How do you cover exposed aromatic rings when acidic side chains and unpaired backbone groups lie right beside them? Rings generally suit oily neighbours, while polar groups need partners to replace any water they lose. That is the problem this site on a bacterial DUF4313 domain-containing protein poses for a 74-residue minibinder.

The target: MEEQKTLGYDWEFGHEELMLEVGAYTYGDRLYIGLCHMEEGRKESFADLTINLPYSPAEQNEAYIDTFAEKSKLNFIRKHKLGKVLPETGYSGYARYRKVAFDLDRLASFDQKGVEKYRKLHEPPKENKQKKRNRGEVR

The starting binder: MTEEERREELKRRVIAKIYETMAQIPDAPEFEEIRRLVEERGDVLSARELILLLIRAQQILNSLVHGPPANRPQ

Here is the predicted structure of the unmutated complex.
Amino acid sequence: MEEQKTLGYDWEFGHEELMLEVGAYTYGDRLYIGLCHMEEGRKESFADLTINLPYSPAEQNEAYIDTFAEKSKLNFIRKHKLGKVLPETGYSGYARYRKVAFDLDRLASFDQKGVEKYRKLHEPPKENKQKKRNRGEVR
Amino acid sequence: MTEEERREELKRRVIAKIYETMAQIPDAPEFEEIRRLVEERGDVLSARELILLLIRAQQILNSLVHGPPANRPQ
């Protein structure tokens, strides 16, 4: 059983030690990344790193970044090498959202179970294709 | 300005932001608990407690507008 590591986060209101929570949004099974902290001995949600824009394009490892404390969140992503900030933006109404291509293996080092569950959600079977059979046909 | 005066100004600013957030969907029942807590206890909550309420209000707003994460315990 592995202990969940924390990552330092600096924002307008100080410094936090946060744990990652990796999952999916209910609409579209898009990548969700939450930030949790210990509050009176309990792990509780601190904030969301991502936001769901179901009508904006995103690959399996991509997500849009929530605008509350956006600069701090982008710095956090860069500092801990969680992904690459992409040139694309998404929109909802007047708000503009930055997009990040996350490193799922890197995220797994902070929430292994969350990433494993997320990858299973996005199957078809990973490398378990139907066994090759000699069909005698041209390839 | 004293440190205490700065802290009180921060608390007032955070409370205002909580109300601004909830006002984007003013009749949403999801805000009822936060609204009640701020109205009844806002003057005794710490700056940190108020900031955490602001974050929770923002999470609720985002869930209402953009859809919730499936595994959020709340």

Every structure and outcome here is a computational prediction, and none comes from an assay. The binder meets the site with its first helix, its third helix and a tail loop. All mutations are in the binder, and each variant is built on, and compared with, the best design so far.

Is R13K+R48V beneficial, detrimental or neutral? In the first helix, R13 grazes the target's E12, while R48 in the third forms a salt bridge with the target's E16. Detrimental, the prediction says. Neither replacement holds a steady contact. The lost bridge is a plausible cause, though the pair can't be separated.

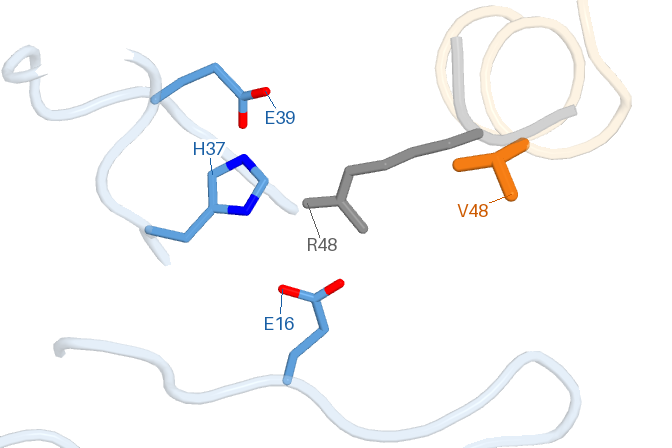
R48V beside target E16, H37 and E39, with the old side chain gray, the new one orange and target residues blue. Dashes in these pictures mark polar contacts in a single prediction; the text goes by what most predictions agree on, which may be fewer bonds.

If L10, a first-helix residue resting on the target's F13, undergoes L10K, which way does binding move? Probably nowhere, as the prediction stays flat. Lysine keeps that contact and adds a salt bridge to the target's E12, which may only repay the cost of shedding water.

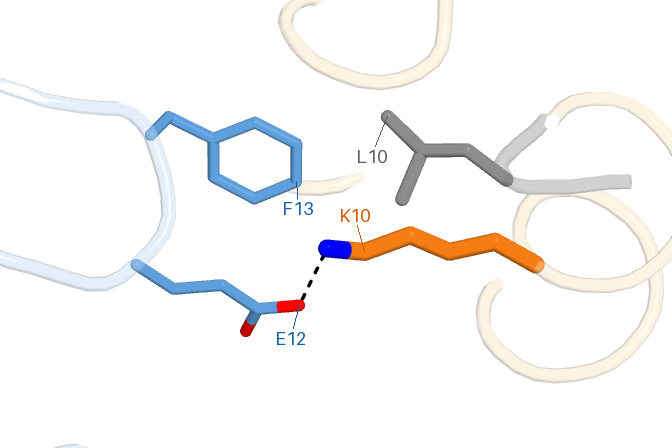
L10K beside target E12 and F13.

Is N71V, which replaces a tail residue hydrogen-bonded to the target's E21, better, worse or the same? About the same, as modelled. Valine only brushes target E21, A24 and K117, suggesting that the bond is dispensable.

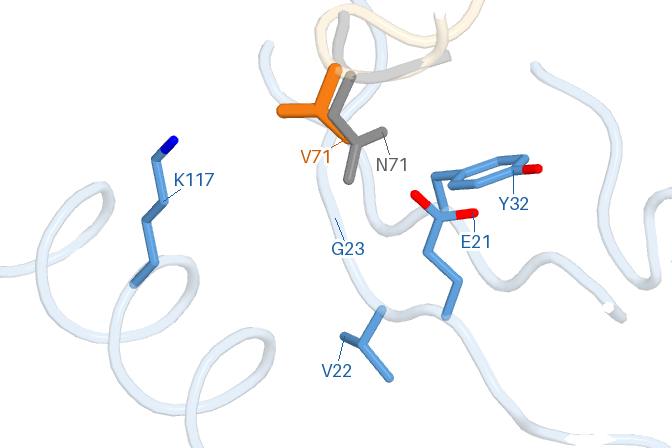
N71V near target E21, Y32 and K117.

True or false: does H66F+A70E strengthen binding? H66, in the third helix, lies against target I51 and N52, and the tail's A70 pairs backbones with target A24. False; predicted binding is essentially unchanged. Phenylalanine also reaches target L53 and S92. Glutamate keeps the backbone bond but approaches the target's D29, so repulsion might cancel a packing gain.

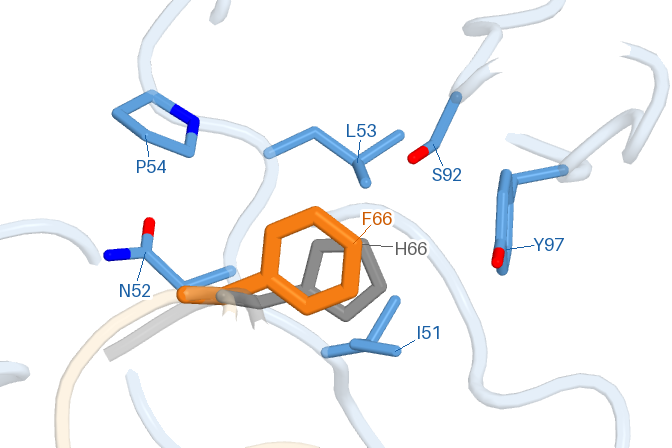
H66F among target I51, N52, L53 and S92.

What is the effect of L10W+N71W, at the positions touching target F13 and E21? Unfavourable: predicted binding suffers. W10 stays on F13, while W71 trades its hydrogen bond for contact with target G23, A24 and K117. The binder's P69 leaves target Y25, so the bulk may disturb the tail.

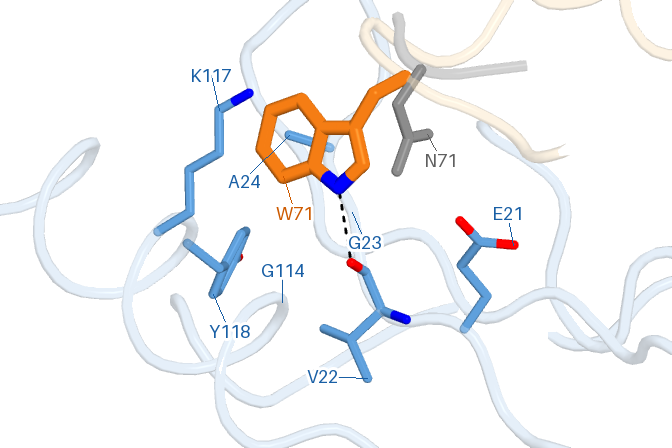
N71W near target E21, G23, A24 and K117.

Which label fits L10K+H66Y: beneficial, detrimental or neutral? The leucine touches target F13, and the histidine target I51 and N52. Beneficial by prediction, and both mutations carry forward. K10 pairs with target E12, while Y66 meets target P54 and hydrogen-bonds to S92 and, through its backbone, N52. Since L10K alone is neutral, tyrosine is the likelier contributor.

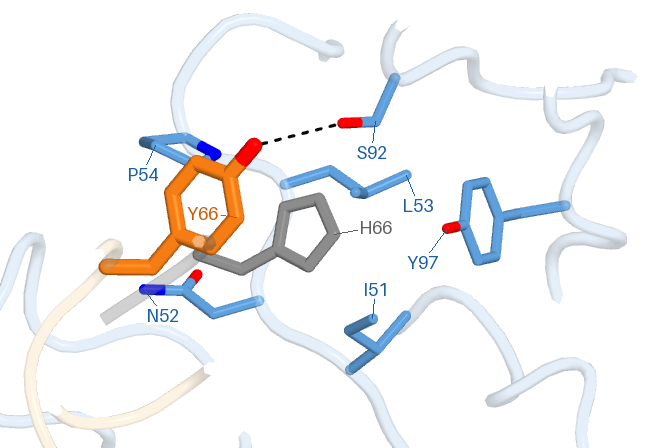
H66Y among target N52, P54 and S92.

Suppose Y66F removes the hydroxyl that bonds to the target's S92. Where does predicted binding go? Downward, most likely. Phenylalanine keeps target N52 and P54, which suggests that the hydroxyl matters in this design.

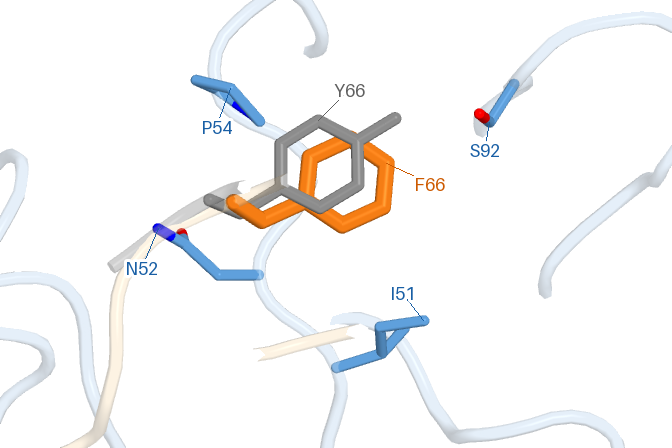
Y66F beside target N52, P54 and S92.

Does I51H+P69Y come out better, worse or the same? The binder's I51, in the third helix, nestles among target W11, F13 and F68, and P69 rests on target Y25 and Y32. Far worse in the prediction, and the binder shifts. H51 loses F68, while Y69 swaps its ring contacts for a backbone bond to target Y27. Polarity among the aromatics or the loss of proline's stiffness could be responsible.

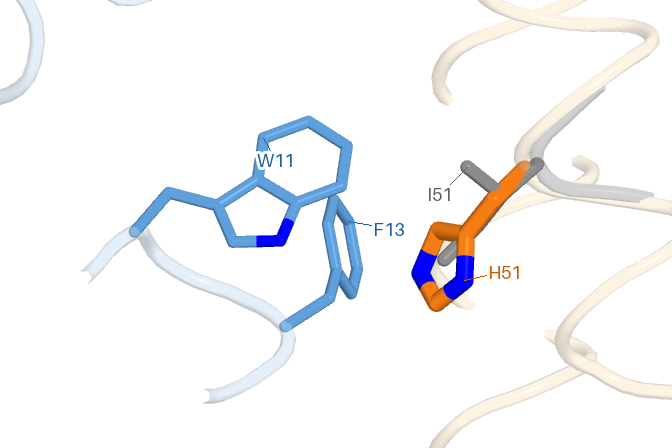
I51H beside target W11 and F13, with the old binder overlaid on the new pose.

Is it true that L52S, at a third-helix leucine touching target W11 and F46, strengthens binding? False; computed binding gets much weaker. Serine makes no lasting contact, and is probably too short and polar to cover those rings.

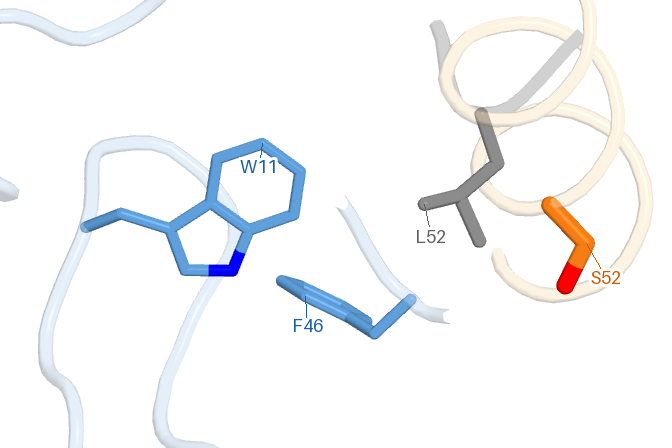
L52S beside target W11 and F46.

How would you characterise Q59L, which removes the third helix's hydrogen bonds from Q59 to target S45 and D48? Favourable: predicted binding improves, and the mutation stays. Leucine lies against target S45 and A47, while the salt bridge to target E12 passes from the binder's K10 to R13. This stretch of strand may reward nonpolar cover more than bonds that water could equally supply.

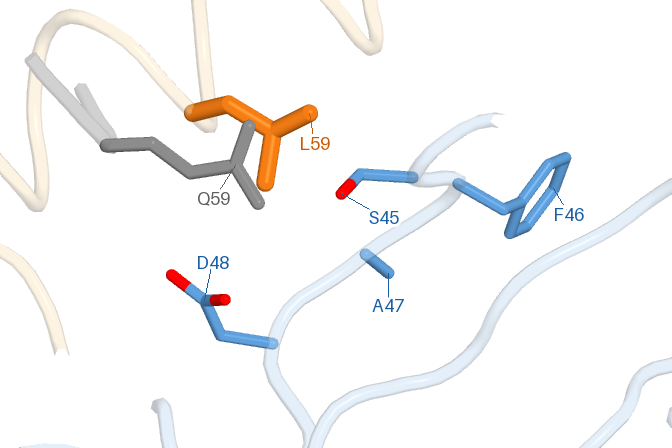
Q59L along target S45, A47 and D48.

Would you call N62H beneficial, detrimental or neutral? N62, in the third helix, hydrogen-bonds to target D48 and D66 and touches target I51. Detrimental, as computed. Histidine keeps both bonds but loses the isoleucine contact, so its ring may fit less comfortably.

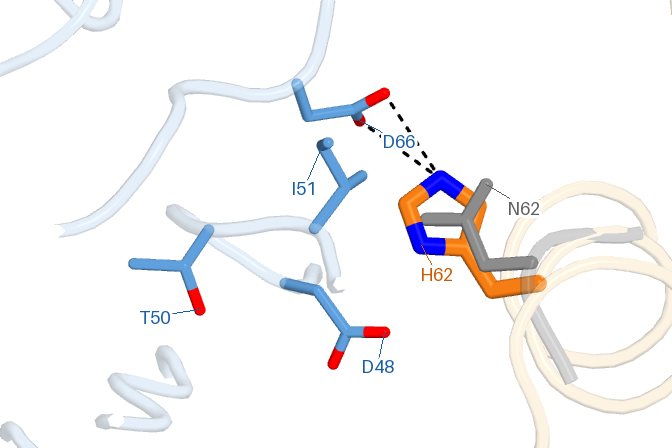
N62H near target D48, I51 and D66.

If the best design so far acquires Y66H, which way does binding move? Y66 now touches the target's I51, N52 and L53 and hydrogen-bonds to its Y97. Probably nowhere, by prediction, so tyrosine stays. Histidine retains target I51 and bonds to the backbone of N52, perhaps compensating. Tyrosine's earlier advantage seems to depend on its surroundings.

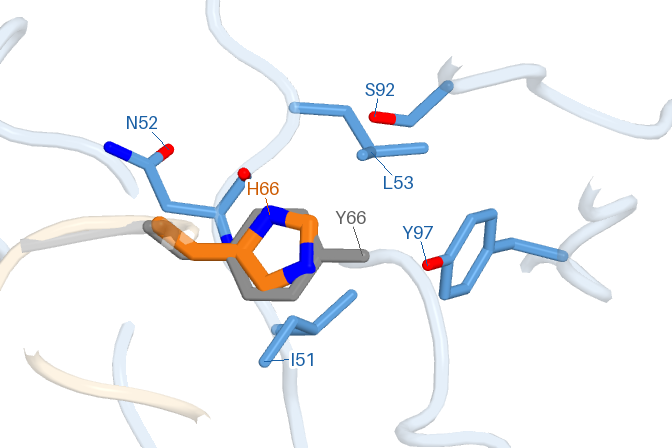
Y66H among target I51, N52, L53 and Y97.

Is N62R better, worse or the same as the asparagine linking target D48 and D66? Worse, in the model. Arginine forms a salt bridge with D66 but gives up target D48 and I51. Both larger replacements lose, hinting that fit counts for more than charge here.

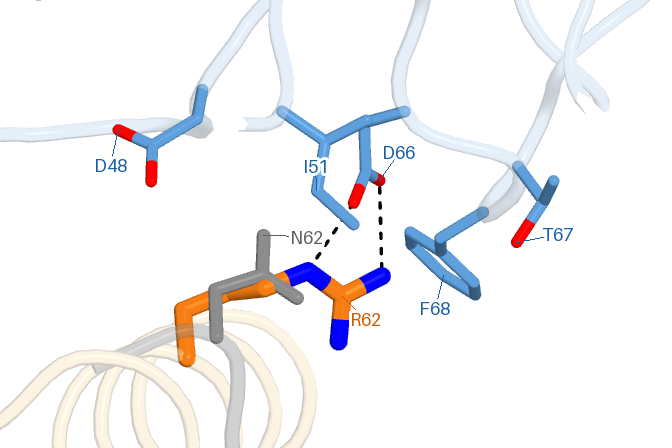
N62R near target D48, I51 and D66.

True or false: does I55S+Y66F improve binding? I55, in the third helix, touches target F46, and Y66 bonds to target Y97. True; predicted binding improves, and both are kept. Serine still touches F46 and hydrogen-bonds to its backbone, and the binder's I51 now reaches that residue too. F66 settles against target I51, N52, L53 and Y97. Serine's new bond is a tempting explanation, but Y66F's earlier loss comes from a different design, so neither mutation earns sole credit.

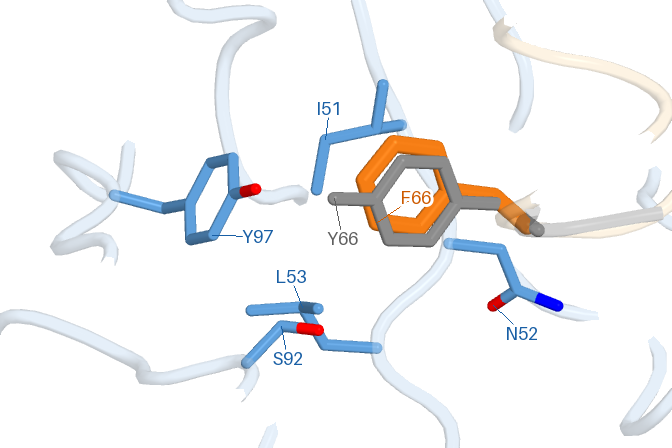
Y66F among target I51, N52, L53 and Y97.

What does L52H+F66Q do, given that L52 covers target F46 and F66 sits against target I51, N52, L53 and Y97? It is unfavourable: modelled binding suffers. H52 merely skims target E44. Q66 bonds to the target's N52 backbone but leaves L53 and Y97. Lost hydrophobic contact at either position could explain it.

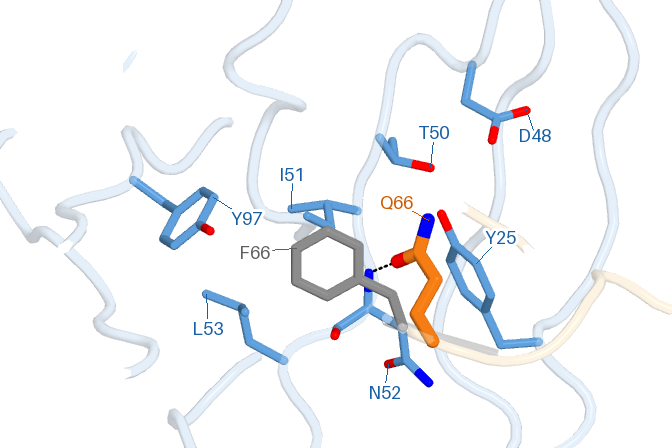
F66Q among target Y25, I51, N52, L53 and Y97.

Beneficial, detrimental or neutral: what about P68N, where the tail's backbone hydrogen-bonds to target T26? Neutral, by prediction. Asparagine makes the same bonds, presumably because they don't depend on the binder's side chain.

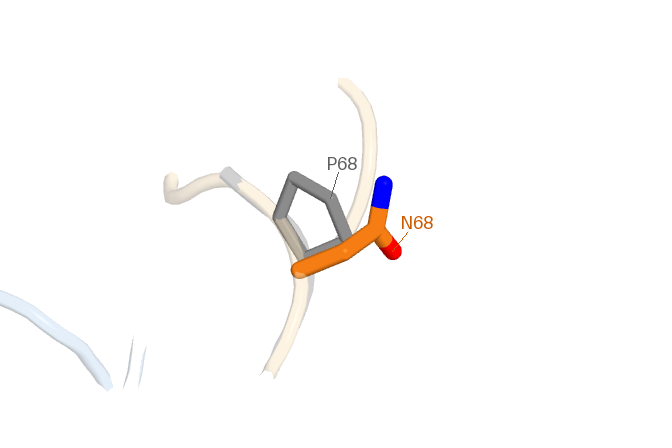
P68N, with no target residue near enough to draw.

Where would S55Q+F66H take binding? S55 bonds to the target's F46 backbone, and F66 lies against its I51, N52, L53 and Y97. Probably nowhere; the prediction is level. Glutamine preserves the backbone bond and reaches target W11. Histidine loses L53 but bonds to Y97 and the N52 backbone, plausibly an even trade.

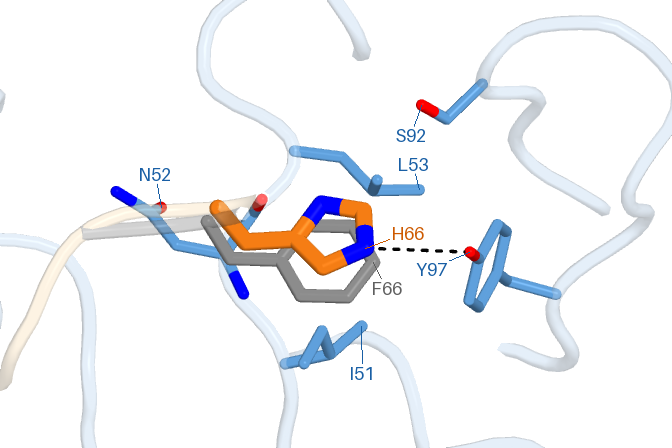
F66H among target I51, N52, L53 and Y97.

Is R48I better, worse or the same? The arginine pairs with target E16 and hydrogen-bonds to target H37. Far worse, as predicted, with the binder sitting differently. Isoleucine finds no stable partner. Together with the earlier valine variant, this suggests that arginine's polar contacts help position the helix.

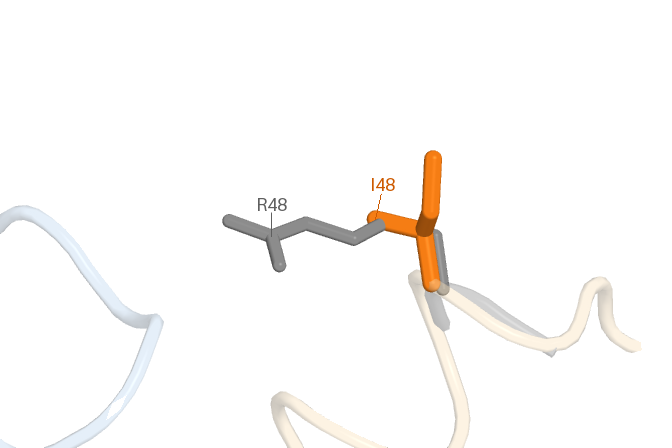
R48I, with the old binder overlaid on the new pose and no target residue near enough to draw.

Is it true that R13K+R72I strengthens binding? R13 touches target F13 and pairs with target E12, while the tail's R72 bonds to target Y32 and pairs with target D48. False; predicted binding gets much weaker. Neither replacement keeps a steady contact, and the binder's S55 loses its backbone partner. Either lost salt bridge may contribute, and since R13K appears in two losing pairs, it can't be assumed harmless.

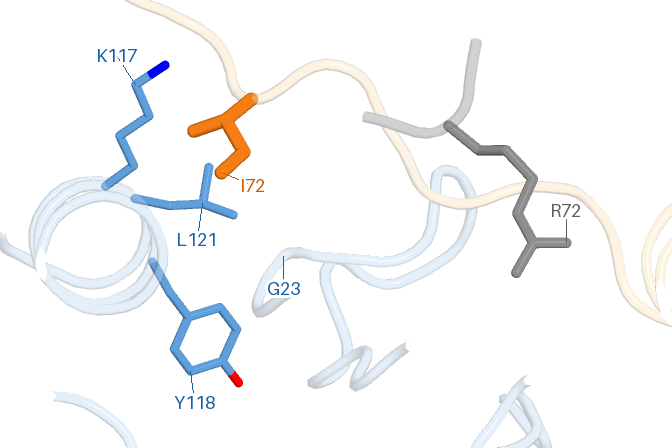
R72I near target G23, K117, Y118 and L121.

The best design overall carries L10K+I55S+Q59L+H66F. It is predicted to bind far better than the start, with a confidently modelled interface.

Its sequence: MTEEERREEKKRRVIAKIYETMAQIPDAPEFEEIRRLVEERGDVLSARELILLLSRAQLILNSLVFGPPANRPQ

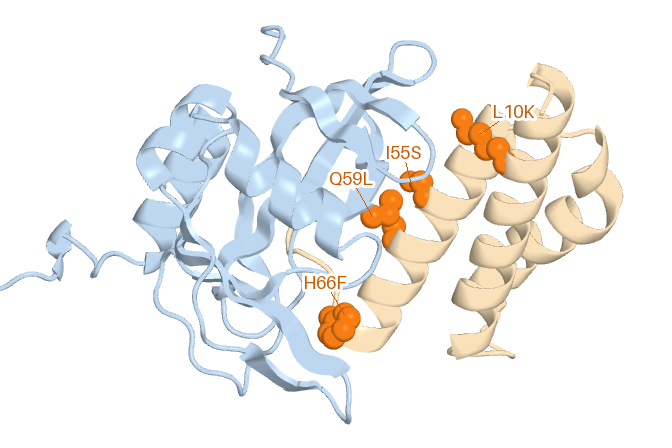
The final complex, with the target pale blue, the binder pale orange and side chains that differ from the start as orange spheres.

So what does this target want? The predictions favor a hydrophobic helix face, with binder I51, L52 and L54 covering the target's W11, F13, F46 and F68, and leucine at 59 over target S45 and A47. Around that face they favor specific polar partners: arginine at 48 for target E16 and H37, and a compact asparagine at 62 for target D48 and D66. The arginines at 13 and 72 look worth keeping, though neither is changed alone.

Position 55 accommodates a side chain that bonds to the target's F46 backbone, and 66 suits an aromatic ring, with the best choice depending on the rest of the design. The tail holds on partly through its backbone and tolerates modest changes at 68 and 71. The predictions disfavor polar residues at 52, larger ones at 62 and branched nonpolar ones at 48, and they give reason for caution about replacing the binder's I51 and P69 together or putting tryptophans at both 10 and 71.